User: Which surface of the target does this antibody Fv cover? The target is a DUF1737 domain-containing protein from Kiloniella, possibly just one domain of it.

Target: MLDVNRITNSEKGSEFQMKKYELVLEHSREDLNDKVTSLLNEGWDVCGSLIINRDDEGFPYFYQPMIKRD

Starting design: VH: DVKLVESGGGLVKLGGSLKLSCAASGFTIDNKGLSWVRQTPEKRLELVATIGRYGSLTYHPDTMKGRFTISRDNAKNTLYLQMSSLKSEDTALYYCARRSYVGGILTIYWGQGTTLTVSS VL: DVVMTQTPLSLPVSLGDPASISCRSSQSLLDSNGDSWLHWYLQKPGQSPKLLIYKASTRASGVPDKFSGSGSGTDFTLKISRVEAEDQGVYFCSQDLDWPFTFGGGTKLEIK

Here is the predicted structure of the unmutated complex.
């Protein structure tokens, strides 16, 4: 009975360790490329589309969602 | 009416220092993004420095980094550019600028500019 | 930085003739909404630059419809249907998709 509960807790611990999320924010493609490339080389993957957005002064924001699965 | 008035330009020797001012009226500069843009004698325009609306983002080109400092005084409604270690290529007409992009409408406000001449 | 290349650098035009100015960017200026963040300015002698066209094709307030902008992505054109004396000055394109914002080298338009 106790061993079943320990197995269940082990599986929850494994799932807890498998996902990391990073929303990369930069103001130019050069800086975005550098940061995204660094994360790709550390085992991250892109997830979701690049978003280019503006504030009410027209200042650019580049967002790239990233995820790491172990 | 929104108005930007630059001042403080003049003749400065190589290696010297100068502080430019931009007095704003018709709006408060608090929480606004503001920029210095210069025009060389060849009429080329280039961004010199920007201070972000919350003061968190400042841009200087690599060739100007460490030599120029942008700042603001909200109580005086005035933007500044402190320049040091001036070089001949810093000779230019310096503009203060503000942008607004509300409701899909872009508006750019420019001052009349103030001239810096760097002599040897 | 995004490099903006403007042609021609000098544009002599006869009074009443059309004029055309080209601007190319080293990288796409499209945002996620399909807008191209390319703007055109006119600087008349002794004046500061004034916005003519923004987002490639939208005329700024008070700009006559003889000025039109076209293009998308990397290739852009400013057209003036009939050049008049008050149209003389230096025309600049600029981009503000990427920080830092950058400008083309300018086109000086003169009546010949």
């Amino acid at each position: 009975m106790l061993d079943v509960n320990r197995i269940t807790n082990s599986e929850k611990g494994s799932e807890f360790q498998m996902k990391k999320y990073e929303l990369v924010l930069e103001h130019s493609r050069e800086d975005l490329n550098d940061k995204v490339t660094s994360l790709l080389n550390e085992g991250w993957d892109v997830c979701g589309s690049l978003i280019i957005n503006r504030d009410d002064e027209g200042f650019p924001y580049f967002y790239q969602p990233m995820i790491k699965r172990d | 009416d929104v108005k930007l008035v630059e001042s403080g330009g003049g003749l400065v020797k190589l290696g010297g220092s100068l502080k430019l001012s931009c007095a704003a009226s018709g709006f408060t500069i608090d929480n606004k993004g503001l920029s210095w843009v210069r025009q060389t004698p060849e009429k080329r325009l280039e961004l010199v420095a920007t201070i972000g609306r919350y003061g968190s983002l400042t841009y200087h080109p690599d060739t100007m980094k460490g030599r120029f400092t942008i700042s603001r005084d909200n109580a005086k409604n005035t933007l500044y550019l402190q320049m040091s270690s001036l070089k001949s290529e810093d000779t230019a007409l310096y503009y203060c600028a503000r942008r607004s992009y509300v409701g899909g409408i872009l508006t750019i406000y420019w001052g009349q500019g103030t001239t810096l001449t760097v002599s040897s | 930085d995004v490099v903006m290349t403007q042609t021609p650098l000098s544009l002599p035009v006869s009074l009443g003739d059309p004029a055309s100015i080209s601007c190319r960017s080293s990288q796409s200026l499209l945002d996620s909404n399909g807008d191209s963040w390319l703007h055109w300015y006119l600087q008349k002698p002794g004046q500061s630059p004034k916005l003519l066209i923004y987002k490639a094709s939208t005329r700024a307030s008070g700009v006559p419809d003889k000025f039109s902008g076209s293009g998308s992505g990397t290739d852009f054109t400013l057209k003036i249907s009939r050049v008049e004396a008050e149209d003389q000055g230096v025309y600049f394109c600029s981009q503000d998709l990427d920080w830092p914002f950058t400008f083309g080298g300018g086109t000086k338009l003169e009546i010949k």

Advisor: It covers two neighboring stretches. One runs from loop residues H27 and S28 into a helix bearing R29, E30 and D31. The other is a hairpin from I52 to F62, with acidic D56 and E57 at its turn, flanked by R54, G58, F59 and P60.

All structures and binding effects here are computed, not measured. Antibody residues carry HC for heavy chain or LC for light chain, numbered sequentially along each, and residues without a prefix belong to the target. Each variant is compared with the baseline, the best design so far.

User: What does LC D31Y + LC S32G + LC D98N do?

Advisor: It is predicted to weaken binding, so the starting design remains the baseline. LC D98, in CDR-L3, lies against S28 and R29 and forms a salt bridge with R29, while the other two positions have no steady contact. Asparagine removes that charge, a plausible cost, but the variant has no reliable pose and the substitutions cannot be separated.

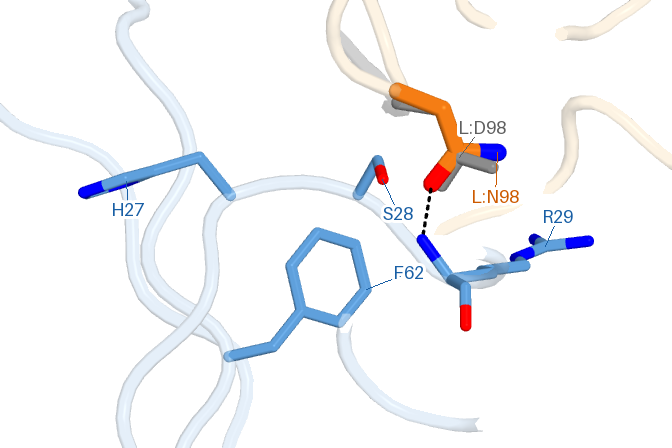
LC D98N near H27, S28, R29 and F62, with the old side chain gray, the new one orange and target residues blue. Throughout, dashed lines are the polar contacts of just the one model drawn; some don't hold up in repeat predictions, and the text doesn't count them.

User: What about HC Y101I + LC S32N + LC D98F?

Advisor: This variant comes out far behind in the prediction. In the baseline, HC Y101 of CDR-H3 makes a backbone-to-backbone hydrogen bond with D56 and rests on E57 and G58. Isoleucine lacks its flat ring, and phenylalanine at LC 98 cannot form a salt bridge. Either could matter, though the pose is too uncertain to tell.

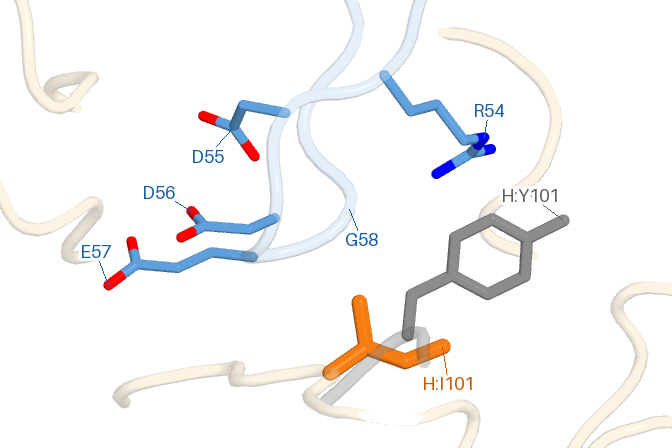
HC Y101I beside the target stretch from R54 to G58.

User: And HC S100D alone?

Advisor: Predicted binding is about the same, and the baseline stays. Serine only grazes D56 and E57, and so does aspartate. An added negative charge might be expected to repel them, but this side chain seems too peripheral for that.

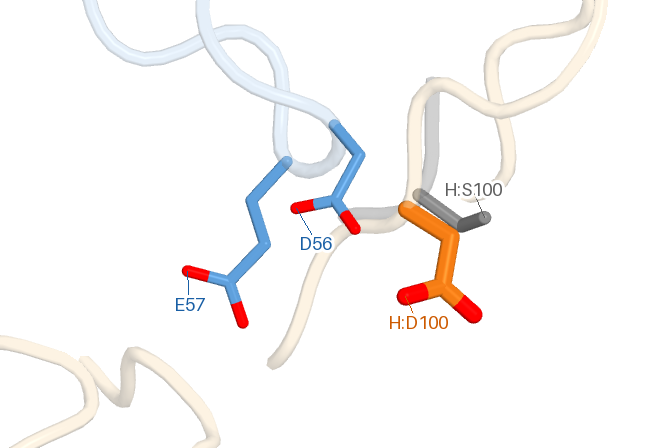
HC S100D with D56 and E57.

User: How does HC K32N + HC G33N + LC W37Y fare?

Advisor: It comes out level in the prediction and is not kept. In CDR-H1, HC N32 sits against E57, which the lysine only brushes. HC N33 retains the backbone hydrogen bond to E57 and adds a hydrogen bond to D55. Framework LC Y37 contacts R54 as tryptophan does, and LC L97 gains a backbone bond to R54. The extra contacts bring no net benefit.

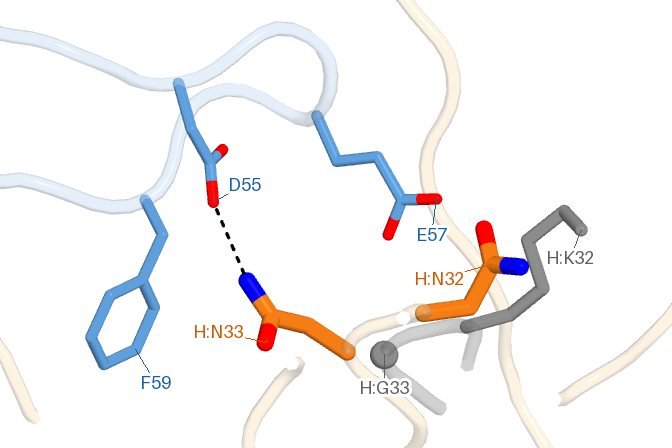
HC G33N and HC K32N near D55, E57 and F59.

User: What happens with LC D96P?

Advisor: The variant is expected to be a weaker binder, with no dependable pose. LC D96 hydrogen-bonds to R54 through its backbone. Proline restricts backbone geometry, so it may keep CDR-L3 from presenting that bond.

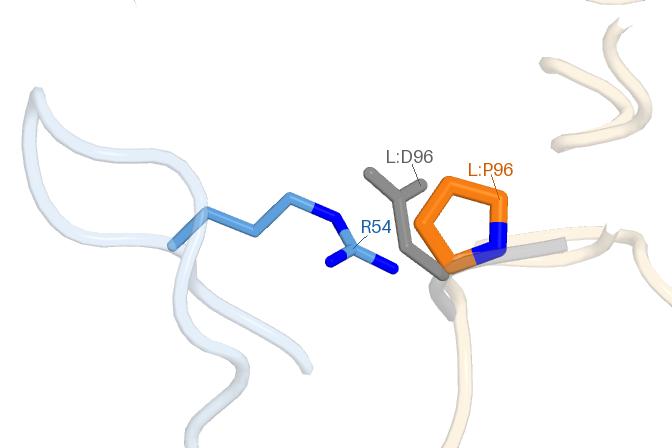
LC D96P next to R54.

User: What about HC Y101F + LC D98W?

Advisor: Binding is predicted to weaken. Phenylalanine preserves the ring that lies on E57 and G58, dropping only the hydroxyl, while tryptophan replaces R29's acidic partner with a bulky neutral group. The lost charge is a reasonable suspect, but neither substitution is isolated and the model cannot place the variant confidently.

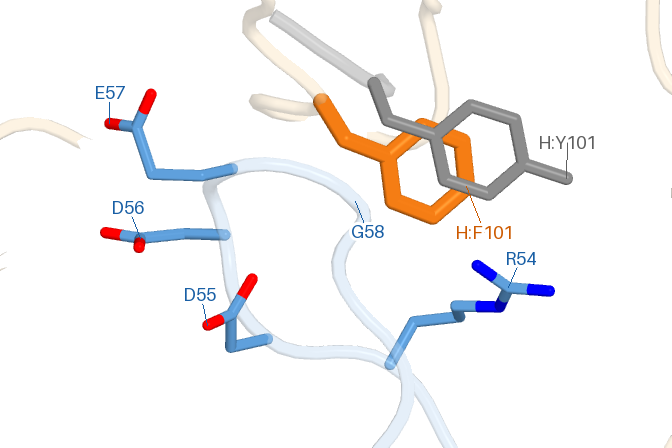
HC Y101F alongside R54, D55, D56, E57 and G58.

User: And HC R99N?

Advisor: The prediction is essentially unchanged, and so is the baseline. HC R99 in CDR-H3 hydrogen-bonds to the backbone of E57, whereas the shorter asparagine hardly reaches that residue. Neither the bond nor the positive charge appears essential here.

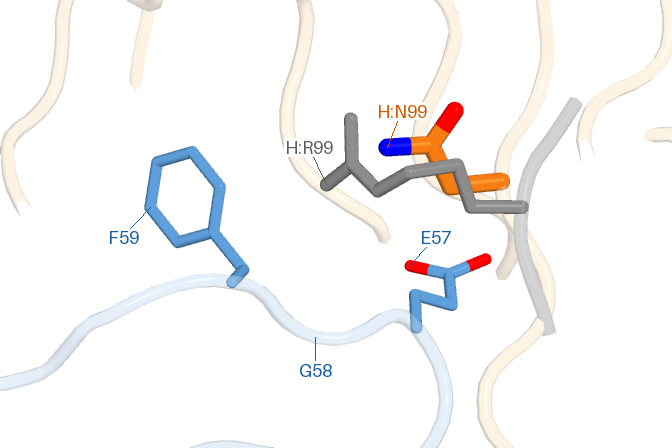
HC R99N with E57, G58 and F59.

User: What does HC Y101R + LC S28A + LC D96N do?

Advisor: It is expected to be a much weaker binder. All three original residues make backbone hydrogen bonds: HC Y101 to D56, LC S28 to R29 and LC D96 to R54. Such bonds can survive a substitution, but only if the loop holds its shape. Arginine might seem suited to the acidic turn, yet no trustworthy pose emerges and the cause stays unresolved.

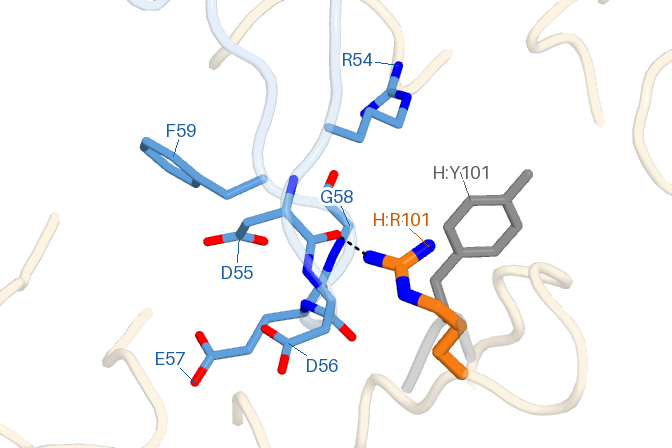
HC Y101R by the target residues from R54 to F59.

User: How about HC G33V?

Advisor: It comes out about even in the prediction and is not adopted. Valine gives up glycine's backbone hydrogen bond to E57 and instead nestles against E57 and F59. HC R98 gains a salt bridge with E57, while HC Y101 loses its packing there. The gains and losses seem to cancel.

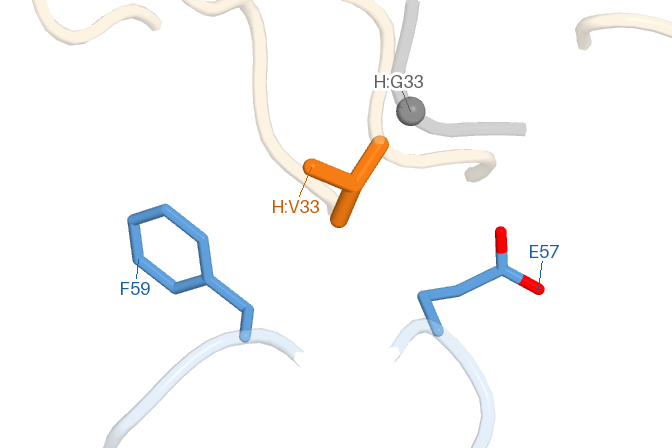
HC G33V beside E57 and F59.

User: And LC D96G?

Advisor: This substitution is predicted to strengthen binding, and it enters the baseline. The backbone hydrogen bond to R54 persists without any side chain, so the contacts do not explain the gain. Glycine may let CDR-L3 settle more comfortably, which would fit the poor result with rigid proline.

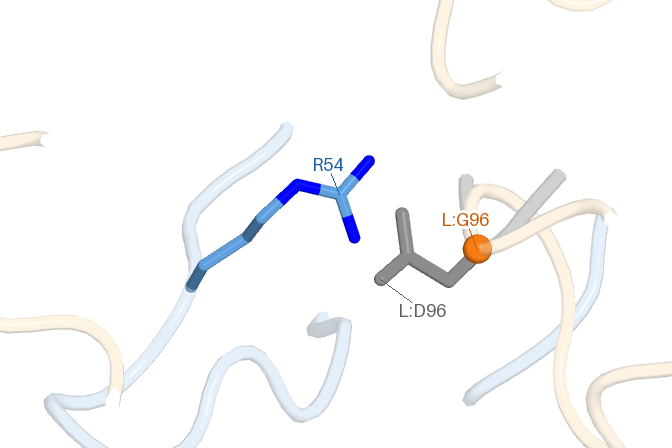
LC D96G with R54.

User: From there, what does LC L97W + LC W99L do?

Advisor: The pair comes out behind in the prediction and is dropped. LC L97 touches R29, whereas tryptophan spreads across R29, I52, R54 and F62 and makes a backbone bond to R54. Leucine at LC 99 still contacts H27 and F59 and adds P60, but loses the backbone pairing with H27. R29 also loses its LC D98 salt bridge and LC S28 hydrogen bond, and HC D62 approaches the like-charged E30. These polar costs may outweigh the added packing.

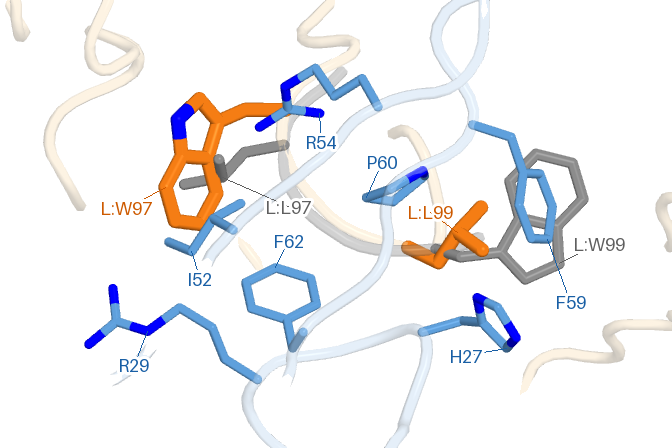
LC L97W and LC W99L among H27, R29, I52, R54, F59, P60 and F62.

User: What about LC D98Y + LC F101I?

Advisor: Binding is predicted to weaken sharply, and the pose becomes unreliable. In this baseline LC D98 holds R29 by both a salt bridge and a hydrogen bond to its backbone, and LC F101 rests on P60. The variant removes the acid along with a ring well suited to lying against proline, and either loss could contribute.

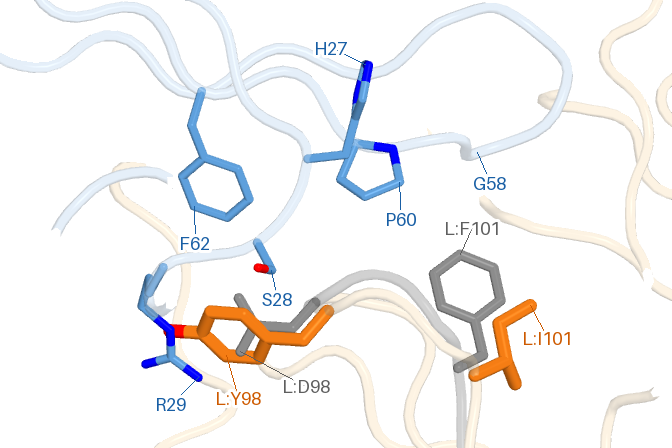
LC D98Y and LC F101I laid onto the earlier design's pose, near H27, S28, R29, G58, P60 and F62.

User: And HC G33L?

Advisor: A weaker binder is expected. Leucine keeps the backbone bond to E57 and presses on E57 and F59, but HC R99 trades its hydrogen bond to the E57 backbone for simple packing. Since HC R99N gives up that bond at no evident cost, crowding may be the better explanation: the smaller valine is tolerated here.

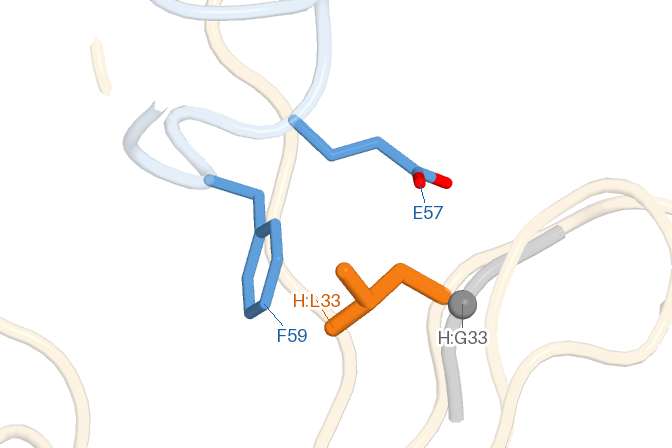
HC G33L next to E57 and F59.

User: How does HC G33S + HC L57W + LC W99L fare?

Advisor: It comes out ahead in the prediction and becomes the baseline. Small, polar HC S33 keeps the backbone bond to E57, adds a side-chain hydrogen bond to it and touches F59. In CDR-H2, HC L57 has no steady contact in the previous baseline, while tryptophan covers H27 and F59. LC L99 lies against H27, S28 and F59, without the backbone pairing to H27.

Nearby, HC T50 meets F59 and HC R53 gains a salt bridge with E57, although R29 again loses its bonds to LC S28 and LC D98. Better enclosure of E57 and F59 probably compensates, but no single substitution can take the credit.

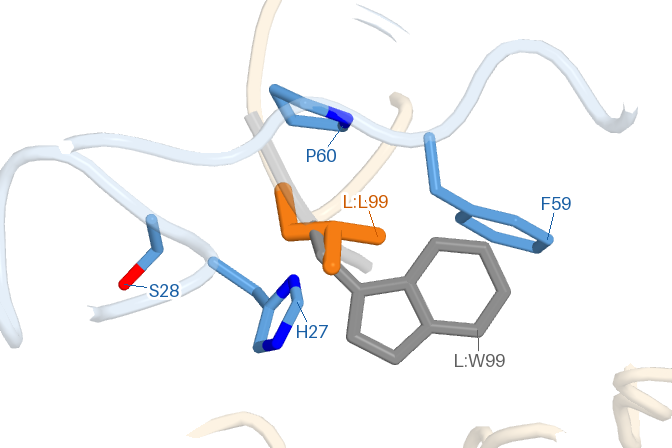
LC W99L with H27, S28, F59 and P60.

User: What does LC G96P do in that setting?

Advisor: It is predicted to weaken binding, so glycine stays. Proline loses the backbone bond to R54 and only skims R54 and G58. The effect reaches CDR-H3, where HC Y101 loses its pairing with D56 and its contact with G58, and HC V102 leaves D56. This suggests that a stiffened CDR-L3 shifts how the whole hairpin sits.

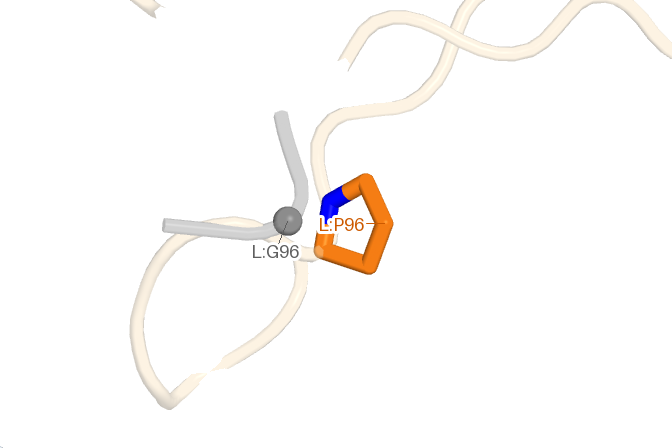
LC G96P, with no target residue close enough to be drawn.

User: What about HC R99Q + LC L97W?

Advisor: This variant is expected to be a stronger binder, and both substitutions join the baseline. HC R99 by now only leans on E57 and F59, whereas glutamine hydrogen-bonds to the E57 backbone while still touching F59. LC W97 keeps the backbone bond to R54 and spans R29, I52, R54 and F62. HC V102 gains a backbone pairing with D56, LC L99 reaches P60, and the LC D98 salt bridge with R29 returns.

The same tryptophan is part of an earlier variant that falls behind, so its value may depend on its neighbors, or glutamine may supply the gain.

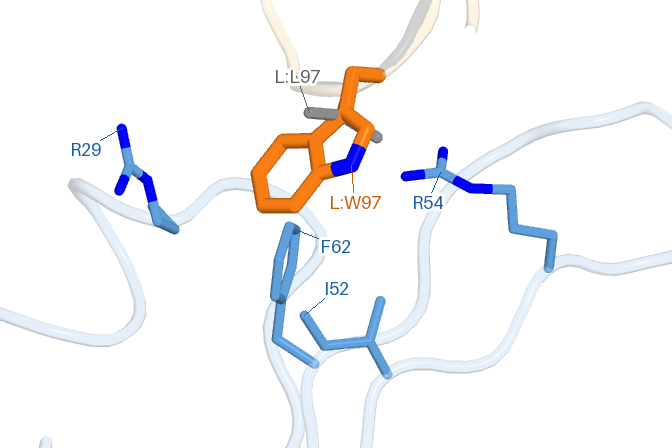
LC L97W against R29, I52, R54 and F62.

User: And HC S100F + LC L99P?

Advisor: The prediction puts it far behind. Phenylalanine finds no steady contact where serine grazes D56 and E57. Proline at LC 99 keeps F59 and P60 but lets go of H27. HC Y101 and HC V102 both lose their backbone pairing with D56, which probably costs more than a new hydrogen bond from HC W57 to Y61 repays.

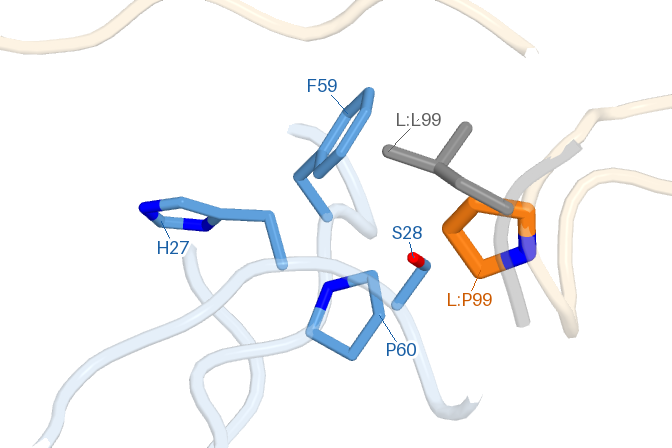
LC L99P near H27, S28, F59 and P60.

User: What happens with HC S33R + HC S100Y + HC Y101N?

Advisor: It is predicted to weaken binding greatly. HC R33 forms salt bridges with D55 and E57 in place of serine's hydrogen bonds to E57, and HC Y100 makes only glancing contact with E57. HC N101 reaches the D56 backbone with its side chain, but tyrosine's backbone pairing and its cover over E57 and G58 are gone. HC Q99 also slips off F59. Complementary charge apparently cannot replace a close fit, though the three effects are entangled.

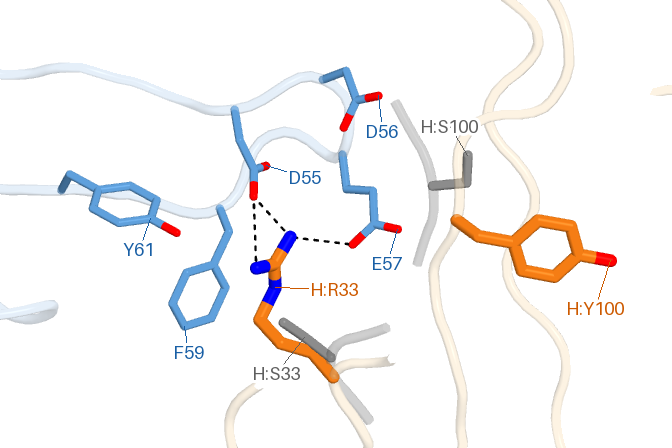
HC S33R and HC S100Y near D55, D56, E57, F59 and Y61.

User: Which design is best overall?

Advisor: It is the one carrying HC G33S + HC L57W + HC R99Q + LC D96G + LC L97W + LC W99L. It has a confident modelled interface and is expected to be a much stronger binder than the starting design.

Final design: VH: DVKLVESGGGLVKLGGSLKLSCAASGFTIDNKSLSWVRQTPEKRLELVATIGRYGSWTYHPDTMKGRFTISRDNAKNTLYLQMSSLKSEDTALYYCARQSYVGGILTIYWGQGTTLTVSS VL: DVVMTQTPLSLPVSLGDPASISCRSSQSLLDSNGDSWLHWYLQKPGQSPKLLIYKASTRASGVPDKFSGSGSGTDFTLKISRVEAEDQGVYFCSQGWDLPFTFGGGTKLEIK

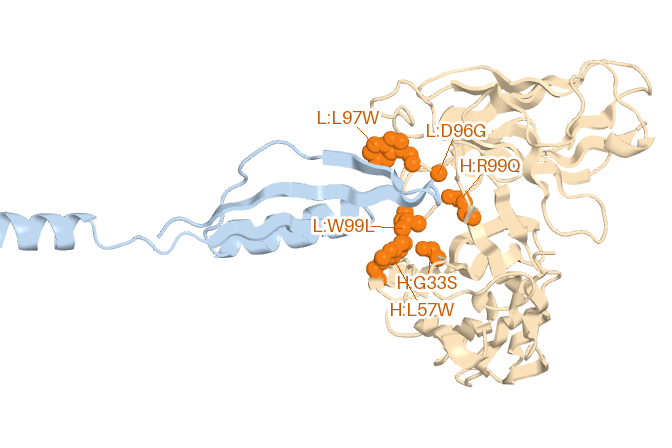
The whole final complex, with the target pale blue, the binder pale orange and side chains that differ from the start shown as orange spheres.

User: So what does this target want from a binder?

Advisor: The predictions favor a close fit around the hairpin turn. HC Y101 and HC V102 pair with the D56 backbone, and HC R53 supplies a positive charge for D56 and E57. Small, polar serine at HC 33 and glutamine at HC 99 hydrogen-bond to E57. Around H27, F59 and P60, the favored side chains are aromatic or hydrophobic: HC W57, LC L99 and LC F101.

In CDR-L3, the predictions favor glycine at LC 96 for its backbone bond to R54, a broad ring at LC 97 over R29, I52, R54 and F62, and aspartate at LC 98 facing R29. Of the retained substitutions, only LC D96G is supported in isolation.

They disfavor proline at LC 96 and leucine at HC 33, and, less directly, arginine at HC 33 and proline at LC 99. Every variant replacing HC Y101 or LC D98 also falls behind, always alongside other substitutions, so both are best preserved.